# Tuning an antibody Fv against a bacterial DUF433 protein

A glutamate on a target helix sat where VH and VL met, engaged by both antibody chains. It belonged to a bacterial DUF433 domain-containing protein.

Target: MHTDVVHPYIISRDDIGNGRPIIAGTRTRVSNIVAYYKLGLSPEELAREFPHLTLSQIHDTLSYYYEHQKEIDREIDEDSEENTRKLVRK

Starting Fv: VH: EVQLVESGGGLVQPGGSLRLSCAASGYTSDNYHLNWVRQAPGKGLEWVGRIYPDEEAAQYSGKFKGRFTISADTSKNTAYLQMNSLRAEDTAVYYCARDVRLPGGFLAVWGQGTLVTVSS VL: DIQMTQSPSSLSASVGDRVTITCRSSQSISTGKGNNFLEWYQQKPGKAPKLLIYKASSLQSGVPSRFSGSGSGTDFTLTISSLQPEDFATYYCFQSRRLPYTFGQGTKVEIK

Predicted starting complex, target first:
Amino acid sequence: MHTDVVHPYIISRDDIGNGRPIIAGTRTRVSNIVAYYKLGLSPEELAREFPHLTLSQIHDTLSYYYEHQKEIDREIDEDSEENTRKLVRK
Amino acid sequence: EVQLVESGGGLVQPGGSLRLSCAASGYTSDNYHLNWVRQAPGKGLEWVGRIYPDEEAAQYSGKFKGRFTISADTSKNTAYLQMNSLRAEDTAVYYCARDVRLPGGFLAVWGQGTLVTVSS
Amino acid sequence: DIQMTQSPSSLSASVGDRVTITCRSSQSISTGKGNNFLEWYQQKPGKAPKLLIYKASSLQSGVPSRFSGSGSGTDFTLTISSLQPEDFATYYCFQSRRLPYTFGQGTKVEIK
């Protein structure tokens, strides 16, 4: 068996999802799952929140996150800042 | 301006059907949950269900399962609530509400609501 | 399903009063340290609800500091330290811990 870390459910290529990692076969970004995870949801709870995802996909997403934390954390921060500016009438 | 606008409410007879729309502007509707919440006249808030629009993955309060269907068209930044087999008890203002980054519960953006009246 | 019970169902108060509203869930809506999936919403007649407090105690941007939230597990409190004329409204707690998400029945705060 190959000992290098492989993420069979993650596509993180420049030609897919504008270069941001997504779960293969979906349009769901890794950063979206990780944002919910960081609120304290377990993998099983994530599967309930995202009923189109399997536990295998979710665990692979979390594994990918821990190898790419800086990148994913930056995505989360960028999304949060942009969306905060779009919230609420002035 | 960032907003959600519901439409499609009106008067319908018991047993009838109605489709509500929730049009979003000022940001995309992908990667976040969109929720439907209703309020019968003089009553409290009731969560109906939600959708993750990018995947059209919807979940419902068990009370509405089988009669209500939530869908989305991300190309139009619009979510829909299809209501079938309507009953008098479904008379309510229907709101759509969106969680921008957080799991569905951080309903920071709400529409103005649309009234559905089920009456013979 | 998680049942959310607010107390009281209504109250009358004067401007300047301290107002306390409680919310009890039928099972814990906490995860790990400090993560409470409890929100408070304010609703005025004819208007959509407005988010006041999330994660039980975090104040939403733009909400006055006289509003505060506390609690964990199953018991939660919304406090208005000095009631203002614009605070006469109905207040709802809401849990987002487990599907289906549920609201409390509401607490109407009226002018005395």

All structures and binding outcomes here were computed, and none was measured. Numbering runs sequentially along each chain, and residues without a VH or VL label are the target's. Each round modified the template, the best design so far, and its substitutions were kept only if the prediction improved.

## Round 1: VH Y27K and VL T31L

VH Y27 in CDR-H1 lay against K86, and VL T31 in CDR-L1 against G40. Carrying lysine and leucine there, the Fv formed a weaker predicted interaction than the template. It could not be placed reliably, so the contacts offered no explanation.

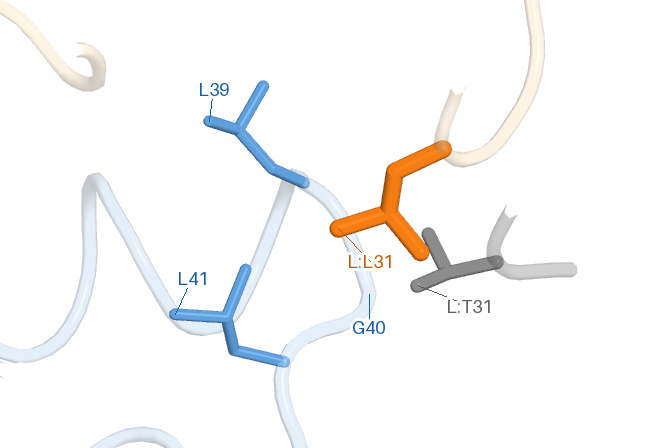
VL T31L beside L39, G40 and L41, with the old side chain gray, the new one orange and target residues blue. Each close-up shows one of several predicted models, with close polar atoms joined by dashes; the description keeps to bonds found in a majority of the models.

## Round 2: VH R50N and VL Y101M

Both original residues held E49: VH R50 by a salt bridge and a hydrogen bond to its backbone, VL Y101 by a hydrogen bond. After the substitutions, modelled binding moved sharply downward. The pose was uncertain, but asparagine and methionine would probably leave that carboxylate poorly paired.

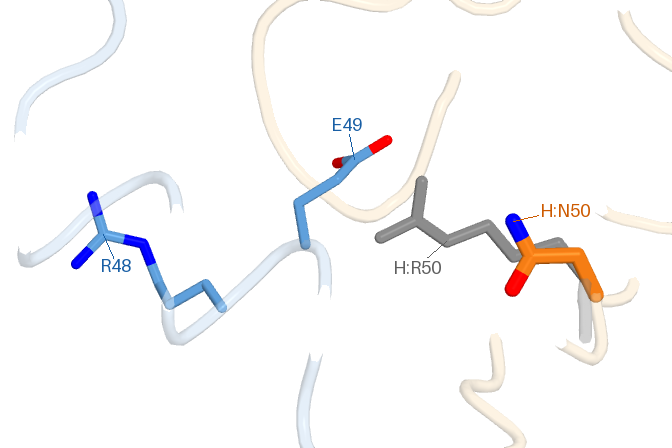
VH R50N with R48 and E49.

## Round 3: VH Y52F and VL F37Y

VH Y52 nestled among T28, F50 and H52 and hydrogen-bonded to N32, while VL F37 covered L39 and L41. This variant was predicted to bind far more weakly than the template. No dependable pose emerged. Removing a bonded hydroxyl, or adding one beside leucines, could each have been costly.

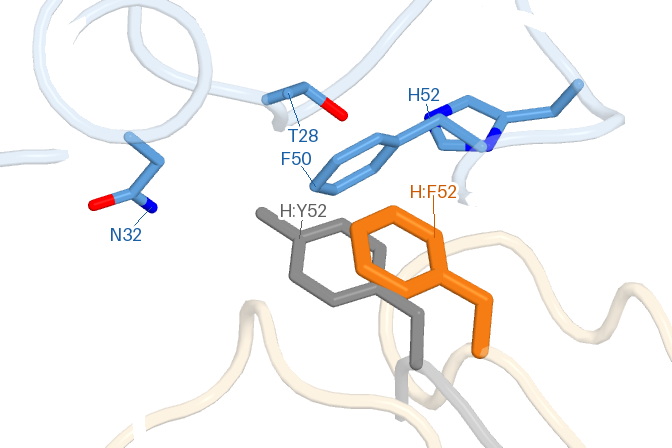
VH Y52F among T28, N32, F50 and H52.

## Round 4: VH S29D and VL F37L

VH S29 had no stable contact, and VL F37 rested on L39 and L41. With aspartate and leucine, the computed interaction was stronger, and this design became the template. VL L37 kept L39, VH D29 found no lasting partner, and nearby VH N31 gained a hydrogen bond to the R29 backbone. Either substitution may have helped the loops settle.

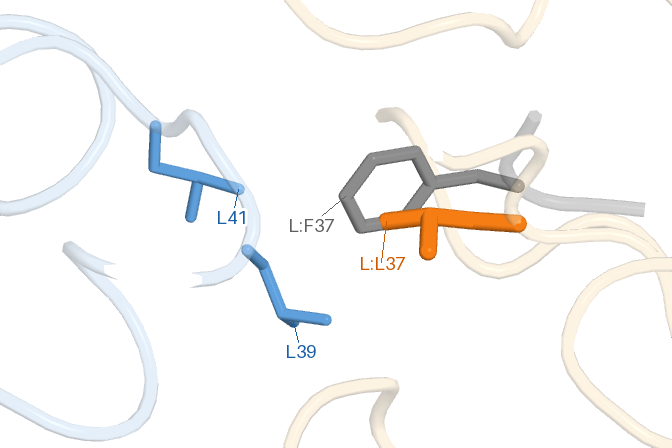
VL F37L beside L39 and L41.

## Round 5: VH E55D and VH R101Y

VH E55 touched T26 and H52 and hydrogen-bonded to R27 and T28. VH R101, although close to the positive R29, bonded to S31, touched N32 and formed a salt bridge with D79. Predicted binding fell after these substitutions.

VH D55 added a bond to H52 but lost the one to the T28 backbone, and VH Y101 touched only S80. VH N31 and VH Y52 also lost contacts. Losing the arginine's polar network seemed the likelier cause.

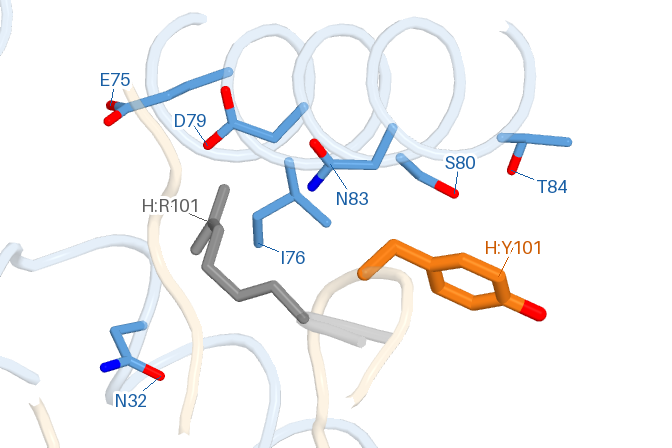
VH R101Y with N32, E75, I76, D79, S80, N83 and T84.

## Round 6: VH V109L and VL T31I

VH V109 grazed L87, while VL T31 sat on L39 and G40 and hydrogen-bonded to the L39 backbone. The variant was expected to bind more weakly than the template. VH L109 made no stable contact, VL I31 reached L41 but lost the hydrogen bond, and VL R98 lost its salt bridge to E45. Extra hydrophobic contact perhaps could not replace threonine's hydroxyl.

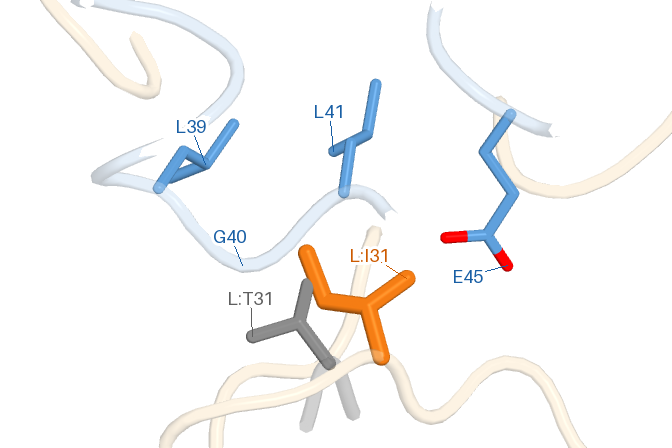
VL T31I with L39, G40, L41 and E45.

## Round 7: VH L102Q and VL R97Q

VH L102 in CDR-H3 brushed S80, and VL R97 in CDR-L3 paired with E45. Carrying glutamine at both positions, the Fv formed a far weaker predicted interaction. Its placement was unreliable, though neutral glutamine could not have preserved the salt bridge.

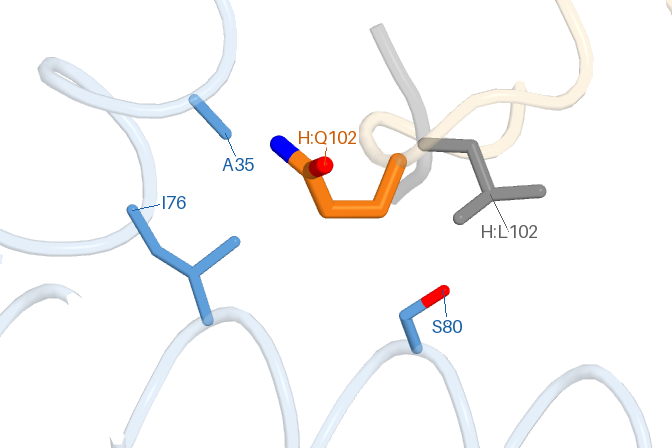
VH L102Q near A35, I76 and S80.

## Round 8: VH Y27F and VL R97G

VH Y27 leaned on E82 and K86, and VL R97 bridged to E45. Modelled binding moved downward from the template. Neither new residue kept a stable contact, although the VH G26 backbone bonded to K86. As in round 7, losing the charge opposite E45 was a plausible cost.

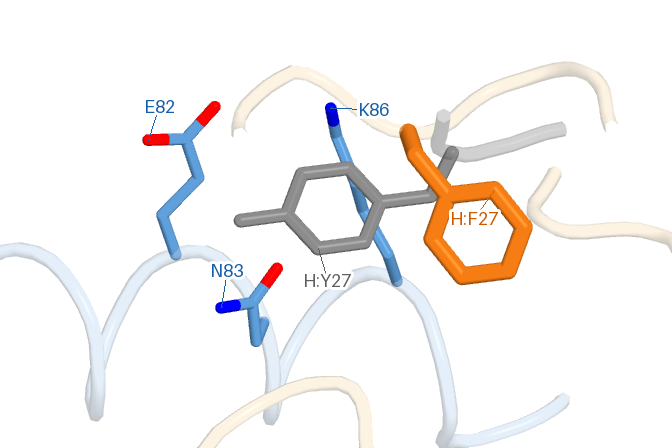
VH Y27F beside E82, N83 and K86.

## Round 9: VH Y27L and VL N35D

VH Y27 contacted E82 and K86, while VL N35 lay on L39 and bonded to its backbone. This Fv was predicted to bind far more weakly. VH L27 lost its contacts, and VL D35 touched L39 without the bond, probably because aspartate cannot donate to a carbonyl. VH R101 also came near the like-charged R20.

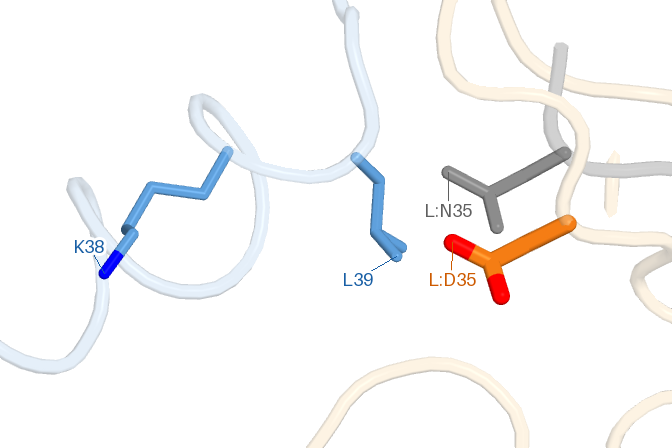
VL N35D with K38 and L39.

## Round 10: VH R50N and VL T31I

VH R50 gripped E49, and VL T31 bonded to the L39 backbone. With asparagine and isoleucine, the computed interaction was far weaker than the template's. VH N50 no longer held E49, VL I31 again exchanged its bond for contact with L41, VL L37 left L39, and VL R98 lost E45. Both rounds containing VH R50N fell steeply, which implicated it without isolating it.

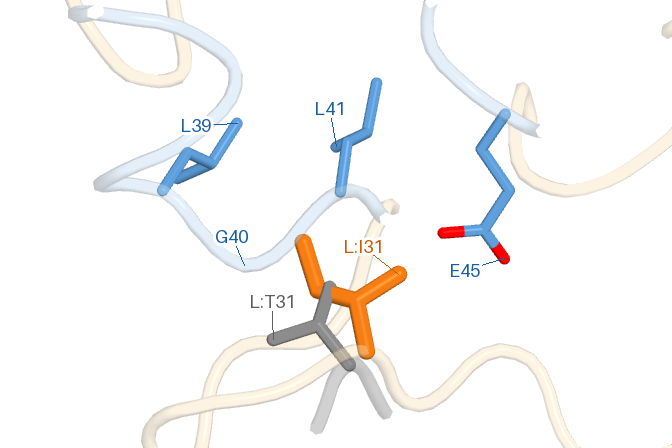
VL T31I against L39, G40, L41 and E45.

## Round 11: VH Y52D and VL Y101T

VH Y52 contacted T28, N32, F50 and H52, and VL Y101 bonded to E49. Replacing both tyrosines lowered predicted binding. VH D52 only skimmed H52, and VL T101 had no stable partner. The shorter side chains probably lacked the reach, and gains elsewhere, including VH P103 on A35, did not compensate.

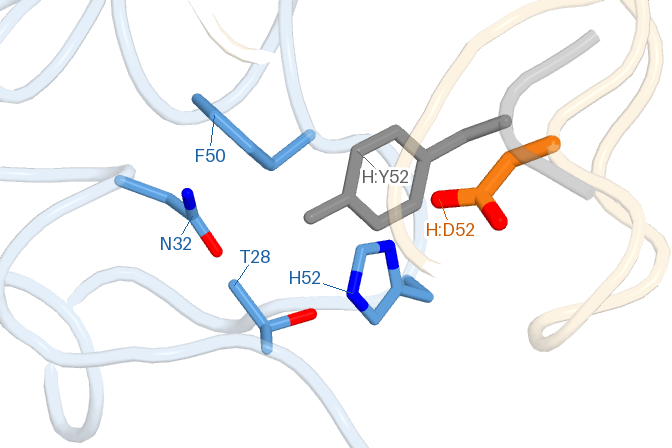
VH Y52D with T28, N32, F50 and H52.

## Round 12: VH Q59D and VL R97K

VH Q59 bonded to the R48 backbone and rested on P51, while VL R97 paired with E45. The variant was modelled as binding far more weakly than the template. VL K97 kept the salt bridge, but VH D59 scarcely reached R48 and P51, VL R98 lost E45, and VL L37 lost L39. A shorter, acidic side chain near E49 may have unsettled this region.

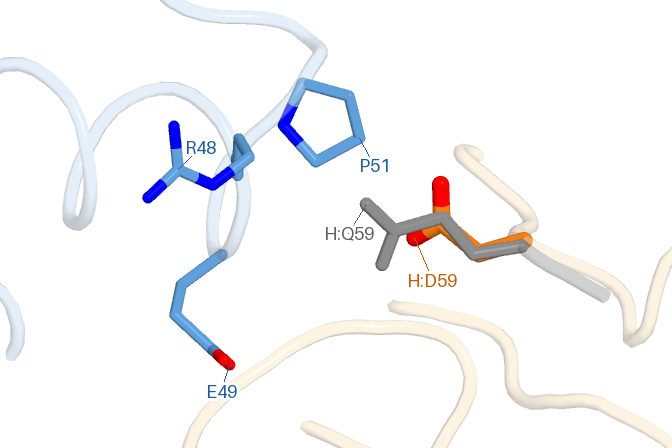
VH Q59D beside R48, E49 and P51.

## Round 13: VH Y27F and VH E55D

VH Y27 lay on E82 and K86, and VH E55 held the T26 to T28 loop and touched H52. Carrying both substitutions, the Fv formed a stronger predicted interaction and became the template.

VH F27 only grazed K86. VH D55 kept the loop hydrogen bonds, settled against R27 and added a bond to H52, suggesting that the shorter acid fitted more snugly. Both substitutions had appeared in losing pairs, so their partners in rounds 5 and 8 were the likelier culprits there.

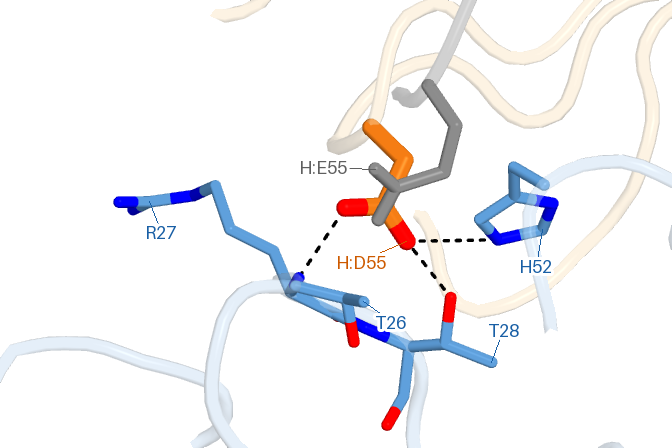
VH E55D with T26, R27, T28 and H52.

## Round 14: VH L102G and VL K33Y

In the new template, VH L102 touched N32 and I76 and bonded through its backbone to S80, while VL K33 lay across L39 and G40. Computed binding dropped steeply with these substitutions. VH G102 made only glancing contacts, VL Y33 shifted to K38 and G40, and VH N31 and VH V100 lost packing. Glycine may have left a gap and loosened CDR-H3.

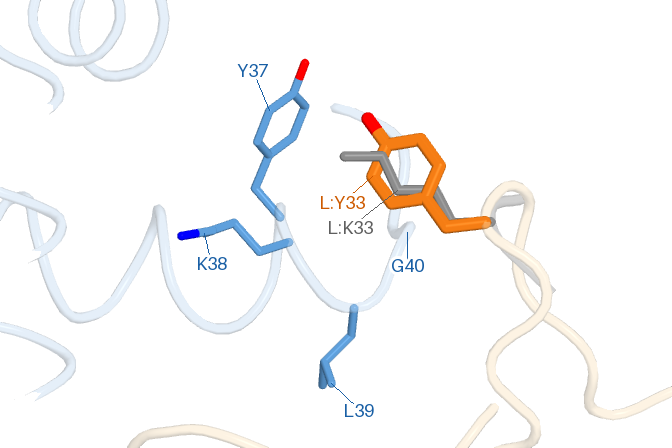
VL K33Y near Y37, K38, L39 and G40.

## Round 15: VH F27Y and VL K33Y

VH F27 brushed K86, and VL K33 covered L39 and G40. This Fv was predicted to bind far more weakly than the template. VH Y27 had no stable contact, while VL Y33 touched K38, L39 and G40. These contacts did not explain the drop, though its recurrence cast suspicion on VL K33Y.

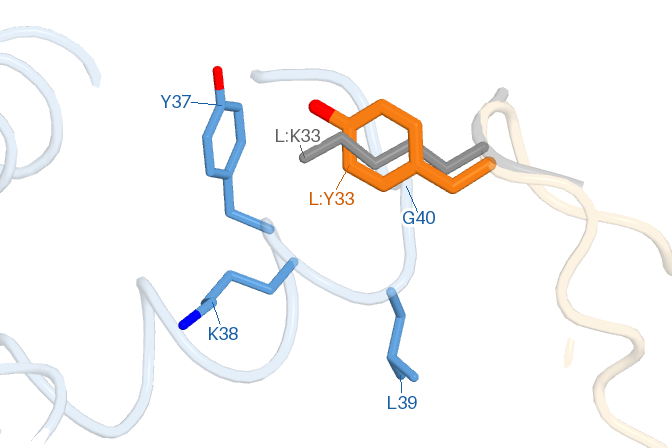
VL K33Y with Y37, K38, L39 and G40.

## The final design and what the target wants

The best design came from round 13 and carried VH Y27F, VH S29D, VH E55D and VL F37L. Its predicted binding was far better than the starting Fv's, with moderate confidence in the interface.

Final Fv: VH: EVQLVESGGGLVQPGGSLRLSCAASGFTDDNYHLNWVRQAPGKGLEWVGRIYPDDEAAQYSGKFKGRFTISADTSKNTAYLQMNSLRAEDTAVYYCARDVRLPGGFLAVWGQGTLVTVSS VL: DIQMTQSPSSLSASVGDRVTITCRSSQSISTGKGNNLLEWYQQKPGKAPKLLIYKASSLQSGVPSRFSGSGSGTDFTLTISSLQPEDFATYYCFQSRRLPYTFGQGTKVEIK

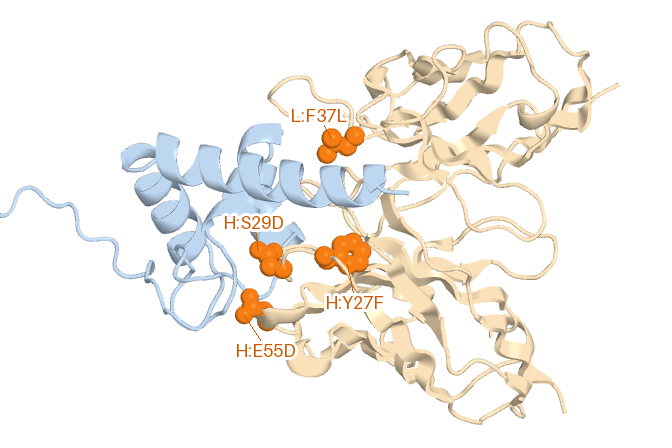
The final complex, with the target pale blue, the binder pale orange and the substituted side chains as orange spheres.

Because substitutions came in pairs, preferences at single positions remained inferences. At the acidic helix, the predictions favored arginine at VH 50 and tyrosine at VL 101 for E49, with arginines at VL 97 and VL 98 for E45. Around L39, they favored hydrogen-bond donors at VL T31 and VL N35, lysine at VL 33 and leucine at VL 37. The target's loops suited tyrosine at VH 52, a short acid at VH 55 and glutamine at VH 59, while CDR-H3 did best with VH R101 and VH L102.

The predictions argued against removing the partners of E45 and E49, trading bonds to the L39 backbone for bulk or negative charge, placing tyrosine at VL 33, or stripping the hydrophobic side chain from VH 102. They favored modest trimming that preserved a contact's chemistry, as at VH 55 and VL 37.